The target was a bacterial ChrR-like cupin domain-containing protein. Its binding site was made largely of loops, with parts of several strands and a short helix, and mixed hydrophobic side chains with charged ones.

Target sequence: MSKHAVKYWNVLSESSRNRWQALEQTNGMIEQVTLSKDDATGEYTRLTRFKSGADTSSFGSDRHPYPEEIFIISGRLYDQTNKAWLEQGHYANRLPGEAHGPFFCEQECIVLEISTSKTL

Starting nanobody sequence: AVQLQASGGGFVQPGGSLRLSCAASGFKVKLKGIGWFRQAPGKEREFVSAISATYPTSYYADSVKGRFTISRDNSKNTVYLQMNSLRAEDTATYYCARLQSIFGEFYTGEEDYDVWGQGTQVTVSS

This is the structural model for those sequences.
């Protein structure tokens, strides 16, 4: 199977706001929307919204056994593990096992996140 | 030290119920997901169920859907697997494990987990 087909969709539009889902334990400060997903593999393309003042320090750093590409759509996000501000237009390809976060932002930050097959 | 301790296994008749416990130390189960796997003699370890720290949906293997329920008690730092309508094929050693990723959506593979507890035996007599 592959990621589901999606015809042109303005995911940032007001009419799409009810498609965004708040993550638990974040006090509503982090929301996500899945753009496409392959249910057999778990591969995804999604957006994550970090609202103004979001801070994931209580979760600590994250790492996972699959790769993840990210692109900052708007705003900027501080990565405490890598000690870097990721600003609009920044791209990264996080390799399996690579530590990142926790994250903090001052103003709203929207990140495109893409995961493909685990370990190639 | 991060540790998981699975308990609550035992002998039960077909159709009966058991509740397994996975007690965590060195981390909080409200901040990290927990999964259950099982292994019958001569078989590979297989995914049973998982609960995420950050997503509201609990996950189940098709073979246990509708019969097993995973839950979390943050005050006791413990995850439970309630097993109802048990069958002979549910006989196995059950293991709990901690999901490696906080925000990931992969949960069925052994590689998705970074800490494993010792197993607890569940035996369903036919």
């Amino acid at each position: 199977m592959s990621k589901h087909a999606v015809k042109y969709w303005n995911v940032l539009s007001e009419s799409s706001r009810n498609r965004w889902q708040a993550l638990e334990q974040t006090n509503g400060m982090i929301e996500q929307v899945t753009l496409s997903k392959d249910d057999a593999t778990g591969e995804y393309t999604r957006l994550t919204r970090f609202k103004s003042g979001a801070d994931t320090s209580s979760f600590g750093s994250d790492r996972h056994p699959y790769p993840e590409e990210i692109f900052i759509i708007s705003g900027r996000l501080y990565d405490q593990t890598n000690k870097a501000w990721l600003e609009q237009g920044h791209y990264a390809n996080r390799l399996p096992g690579e530590a990142h976060g926790p994250f903090f932002c001052e103003q709203e930050c929207i990140v495109l996140e893409i995961s493909t097959s685990k370990t190639l | 030290a991060v540790q998981l301790q699975a308990s609550g296994g035992g002998f039960v008749q077909p159709g009966g119920s058991l509740r397994l416990s996975c007690a965590a130390s060195g981390f909080k189960v409200k901040l990290k997901g927990i999964g259950w796997f099982r292994q019958a003699p001569g078989k590979e370890r297989e995914f049973v169920s998982a609960i995420s720290a950050t997503y509201p949906t609990s996950y189940y293997a098709d073979s246990v859907k509708g019969r097993f329920t995973i839950s979390r008690d943050n005050s006791k730092n413990t995850v439970y697997l309630q097993m109802n309508s048990l069958r002979a094929e549910d006989t196995a050693t059950y293991y709990c494990a901690r999901l490696q990723s906080i925000f990931g959506e992969f949960y069925t593979g052994e590689e998705d987990y970074d800490v494993w507890g010792q197993g607890t035996q569940v035996t369903v007599s036919s």

Residues are numbered sequentially along each chain, not by an antibody scheme. Nothing was measured experimentally: all structures and binding effects were computational predictions.

At the start, the binder's CDR1 touched target F59 in the helix, and CDR2 lay against target L23, E24 and Q32. CDR3 reached across target F59, D62 and H64 and formed salt bridges with target K37, R46 and K118. Each variant made one substitution in the best design so far.

The first substitution, V29H, replaced a CDR1 valine that had no lasting contact with the target. What followed was a large enhancement in predicted binding, and H29 was carried forward. The histidine lay against target S58, F59 and G60. Its binder neighbour K30 also settled onto the helix, with a backbone hydrogen bond to S58, although binder L31 left F59. The larger ring probably reached a surface that valine could not and helped seat the loop.

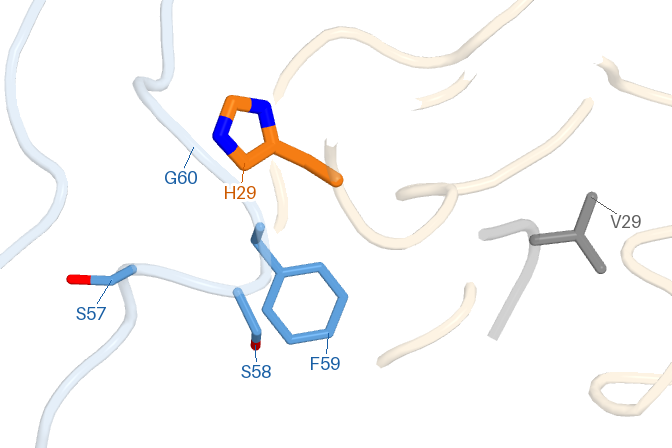
V29H beside target S58, F59 and G60, with the old side chain in gray laid onto the new pose, the new one in orange and the target's residues in blue. These views use one predicted model apiece and draw its polar contacts as dashes; the text counts only contacts that most of the models share.

In CDR3, D112E lengthened an acidic side chain that touched target P65 and formed a salt bridge with target K118. Once it was in the sequence, predicted affinity was about the same, and D112 stayed. Glutamate made the same contacts, suggesting that either length could present the charge.

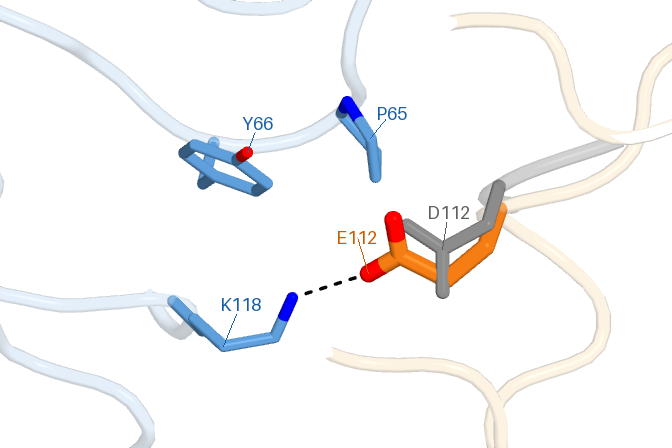
D112E with target P65, Y66 and K118.

T54A trimmed a CDR2 threonine that rested on target L23 and F59 and shared a backbone hydrogen bond with target E24. The prediction was weaker binding than in the best design so far, so T54 remained. Alanine preserved the backbone bond but reached neither hydrophobic residue, and that lost packing likely explained the cost.

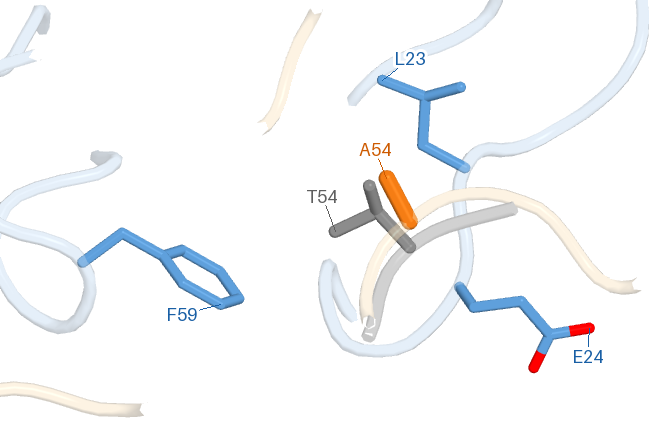
T54A with target L23, E24 and F59.

F106R exchanged a CDR3 phenylalanine that lay against target K37 and G42 and hydrogen-bonded through its backbone to target K118. In the predictions, the binder bearing F106R outperformed the best design so far, and R106 was kept. Arginine gave up those contacts and rested on target Y66, while binder P56 touched target Q21. A flexible, polar side chain may have suited this patch, but no new salt bridge appeared, and the contacts did not clearly explain the gain.

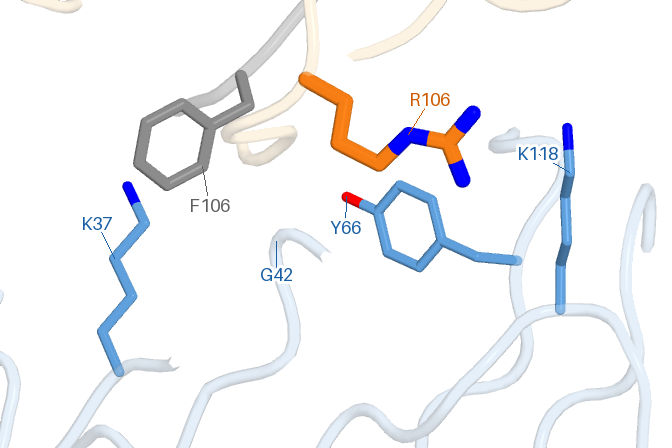
F106R with target K37, G42, Y66 and K118.

A53V enlarged a CDR2 alanine that touched target F59 and made a backbone hydrogen bond to target Q25. The computed outcome for binding was a decline, and alanine was retained. Valine still touched F59, but the bond to Q25 disappeared, as did the contact of binder T54 with F59 and a hydrogen bond from binder K32 to the F59 backbone. The branched side chain probably crowded its neighbours.

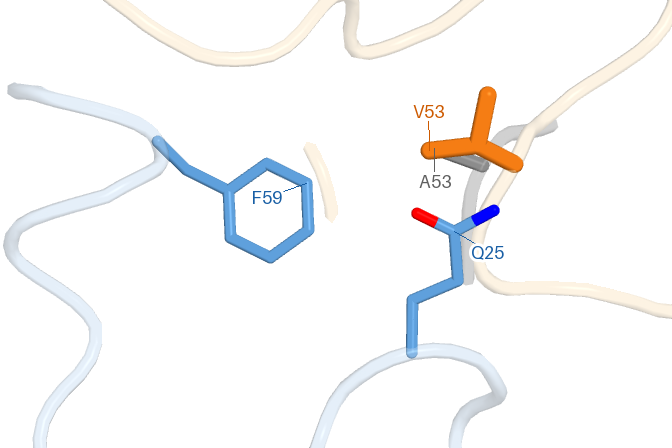
A53V with target Q25 and F59.

G104S added a side chain in CDR3 where glycine had only grazed target Y66. Introducing it was predicted to raise binding, and S104 joined H29 and R106 in the best design so far. Serine both packed against Y66 and hydrogen-bonded to it. A small hydroxyl-bearing group seemed well matched to the gap beside the tyrosine.

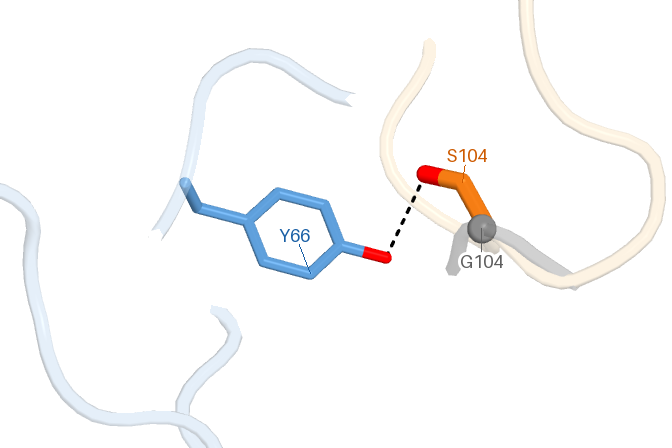
G104S with target Y66.

I102Y replaced a CDR3 isoleucine that sat against target T56 and F59, its backbone hydrogen-bonded to target D62. What followed was an impairment of modelled binding, so I102 stayed. Tyrosine kept these contacts, packed against D62 and added hydrogen bonds to target T56 and the backbone of target G60. However, binder K32 and Q100 lost their bonds to the target backbone at F59 and R63, respectively. Accommodating the ring may have cost more nearby than its own bonds repaid.

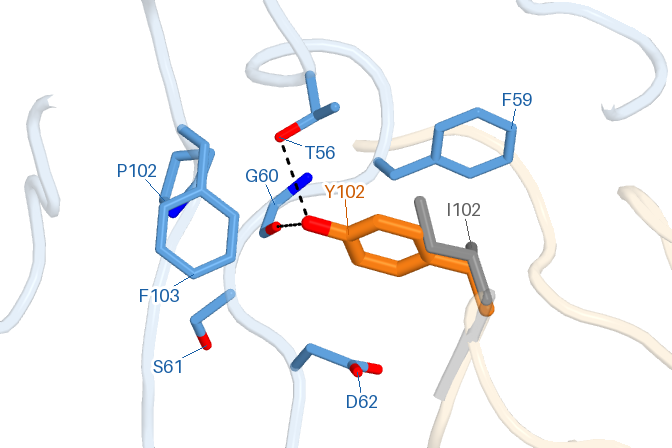
I102Y with target T56, F59, G60 and D62.

I102Q put a polar amide in place of the same isoleucine, beside target T56 and F59. With glutamine in the sequence, predicted affinity was far lower, and the variant was set aside. It held on to F59 and the backbone bond to target D62 but left T56. The same K32 and Q100 bonds were lost, and binder F103 parted from target F50. Together, the two variants suggested that a compact hydrophobic residue here kept the surrounding loops in place.

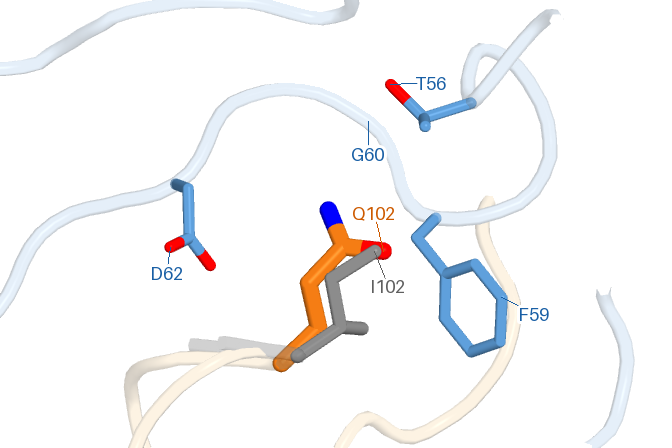
I102Q with target T56, F59, G60 and D62.

Q100G removed the side chain of a CDR3 glutamine that lay along target R63 and H64 and shared a backbone hydrogen bond with R63. Binding was predicted to be essentially unchanged, and the best design so far kept Q100. Glycine retained the backbone bond without the packing, while other contacts came and went around it. The side chain therefore appeared dispensable, though the new contacts elsewhere may have compensated for it.

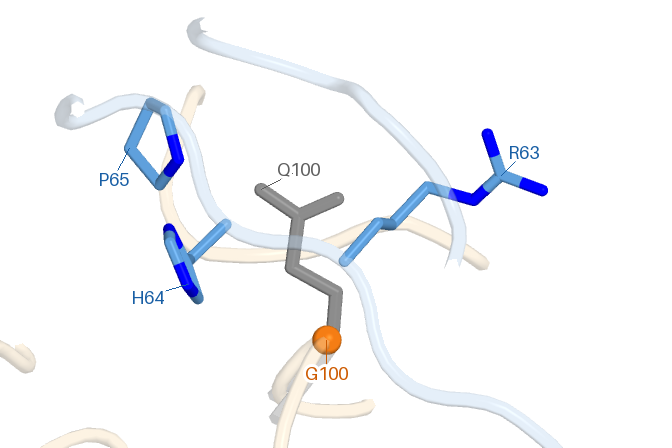
Q100G with target R63, H64 and P65.

In CDR2, P56L replaced a proline that only brushed target E24. The binder bearing leucine fell far short of the best design so far in predicted binding, and proline stayed. Leucine packed against E24, but binder A53 lost its hold on target Q25 and F59, and binder K32 lost its bond to the F59 backbone. Proline restricts the backbone, so its likely role was to shape the loop.

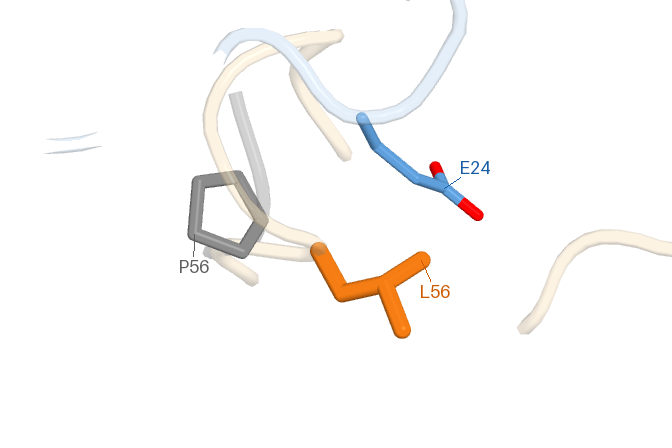
P56L with target E24.

R106G removed the CDR3 arginine, which by then lay against target G42 and Y66 and hydrogen-bonded to the G42 backbone. The modelled outcome was a decline in binding, so R106 remained. Glycine made no stable contact. Since arginine ranked above both glycine and phenylalanine, this position probably benefited from long reach combined with a polar tip.

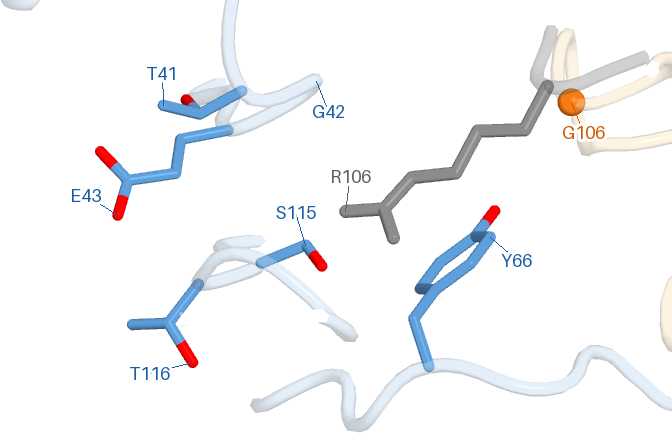
R106G with target T41, G42, E43 and Y66.

P56Y placed an aromatic ring where the CDR2 proline made its glancing contact with target E24. Introducing it was expected to lower binding sharply, and it was not kept. Tyrosine rested on E24 and hydrogen-bonded to the backbone of target A22, yet binder K32 and A53 both came away from target F59. As with leucine, added local contact accompanied losses at the helix, consistent with a structural role for proline.

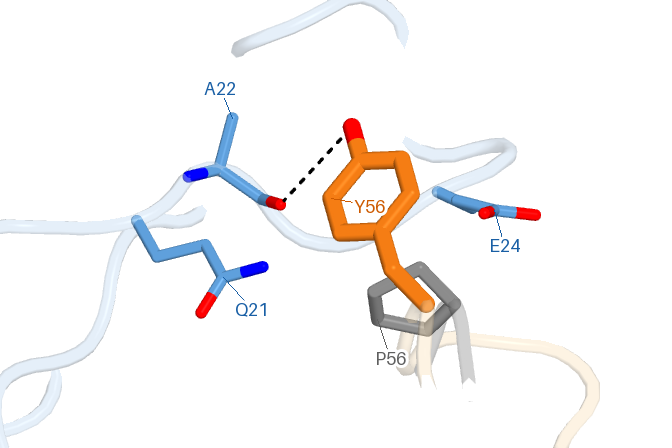
P56Y with target Q21, A22 and E24.

K32L replaced a CDR1 lysine that leaned on target F59 and hydrogen-bonded to the target backbone at F59 and S61. A large impairment of predicted binding followed, and K32 was retained. Leucine kept only the packing. Farther away, binder S104 lost its hydrogen bond to target Y66, and binder E111 its salt bridge with target K118. Lysine's amino group can donate hydrogen bonds to backbone carbonyls, which a leucine side chain cannot, and this was probably the main loss.

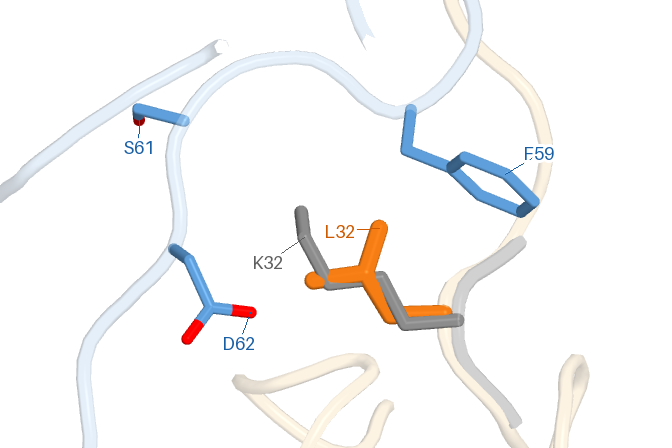
K32L with target F59, S61 and D62.

F103Y added a hydroxyl to the binder's F103, a CDR3 residue nestled among target L23, F50, D62 and the target's own F103, with a backbone hydrogen bond to target R46. Once tyrosine was in place, computed affinity was lower, so phenylalanine stayed. The new ring kept these contacts except that with target F103, while binder I102 left target T56. The hydroxyl likely fitted poorly in this largely hydrophobic pocket.

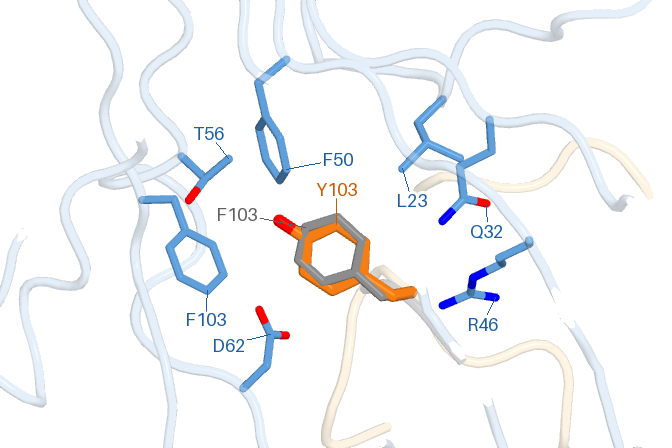
Binder F103Y with target L23, R46, F50, D62 and F103.

F103D put a short acidic side chain in place of the same ring, which touched target L23, F50, D62 and F103. The prediction was weakened binding relative to the best design so far, and the variant was dropped. Aspartate kept the backbone bond and gained packing and a salt bridge with target R46. It also lost the ring's contacts and sat near the negative charges of target D62 and E113. Lost packing and repulsion plausibly outweighed the salt bridge.

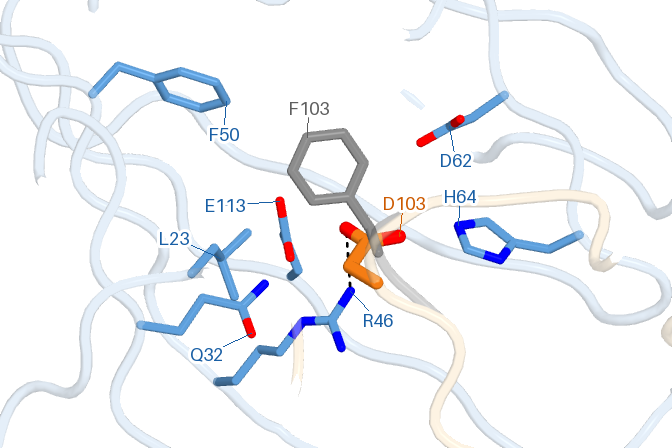
Binder F103D with target L23, R46, F50, D62 and E113.

S101T added a methyl group to a CDR3 serine that hydrogen-bonded to target D62 and touched target H64. The binder bearing threonine was predicted to underperform the best design so far, and S101 stayed. Threonine kept the bond but packed against D62 instead of H64, and binder S104 lost its packing with target Y66. The extra branch may have nudged the loop out of position.

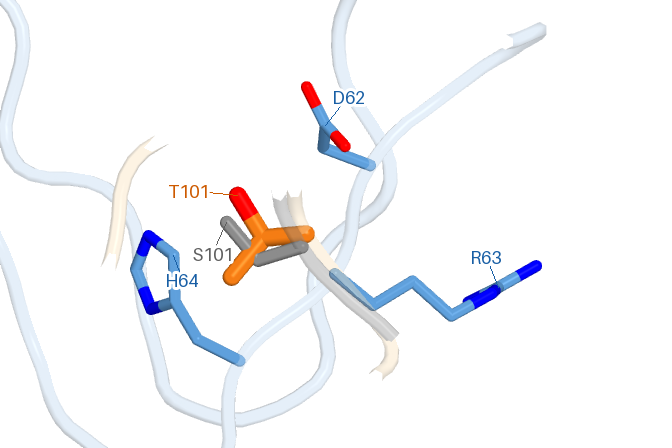
S101T with target D62, R63 and H64.

The best design overall carried V29H, F106R and G104S. Its predicted binding ranked far above that of the start, and its interface was modelled with confidence.

Final sequence: AVQLQASGGGFVQPGGSLRLSCAASGFKHKLKGIGWFRQAPGKEREFVSAISATYPTSYYADSVKGRFTISRDNSKNTVYLQMNSLRAEDTATYYCARLQSIFSERYTGEEDYDVWGQGTQVTVSS

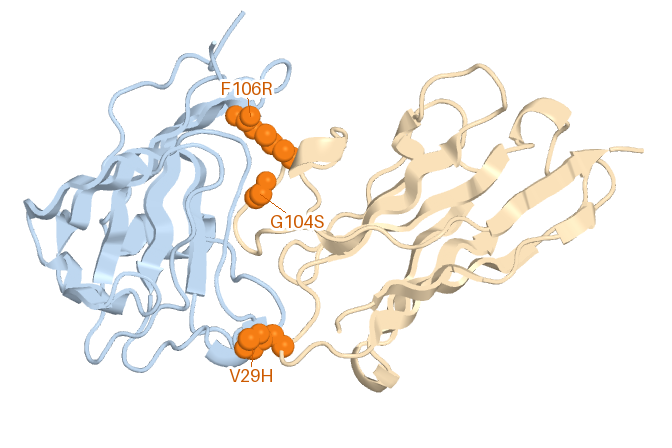
The final complex, with the target in pale blue, the binder in pale orange and the side chains that differ from the start as orange spheres.

The predictions favored a binder that surrounded target F59 and bonded to the nearby backbone. On the binder, this meant a histidine ring at 29, lysine's hydrogen-bond donor at 32, a small residue at 53, threonine at 54 and a compact hydrophobic side chain at 102, with proline at 56 probably shaping CDR2. In CDR3 they also favored phenylalanine at 103 for the pocket by target L23 and F50, serines at 101 and 104 for target D62 and Y66, and a long polar arginine at 106 for target G42 and Y66. Binder position 100 tolerated glycine, and 112 accepted either acid.

The predictions disfavored extra bulk at binder positions 53 and 101, polar groups at 102 and 103, trimming 54 or 106, and replacing P56 or K32. Above all, they favored preserving the network around target F59, since a substitution could gain contacts of its own and still rank lower when its neighbours lost theirs.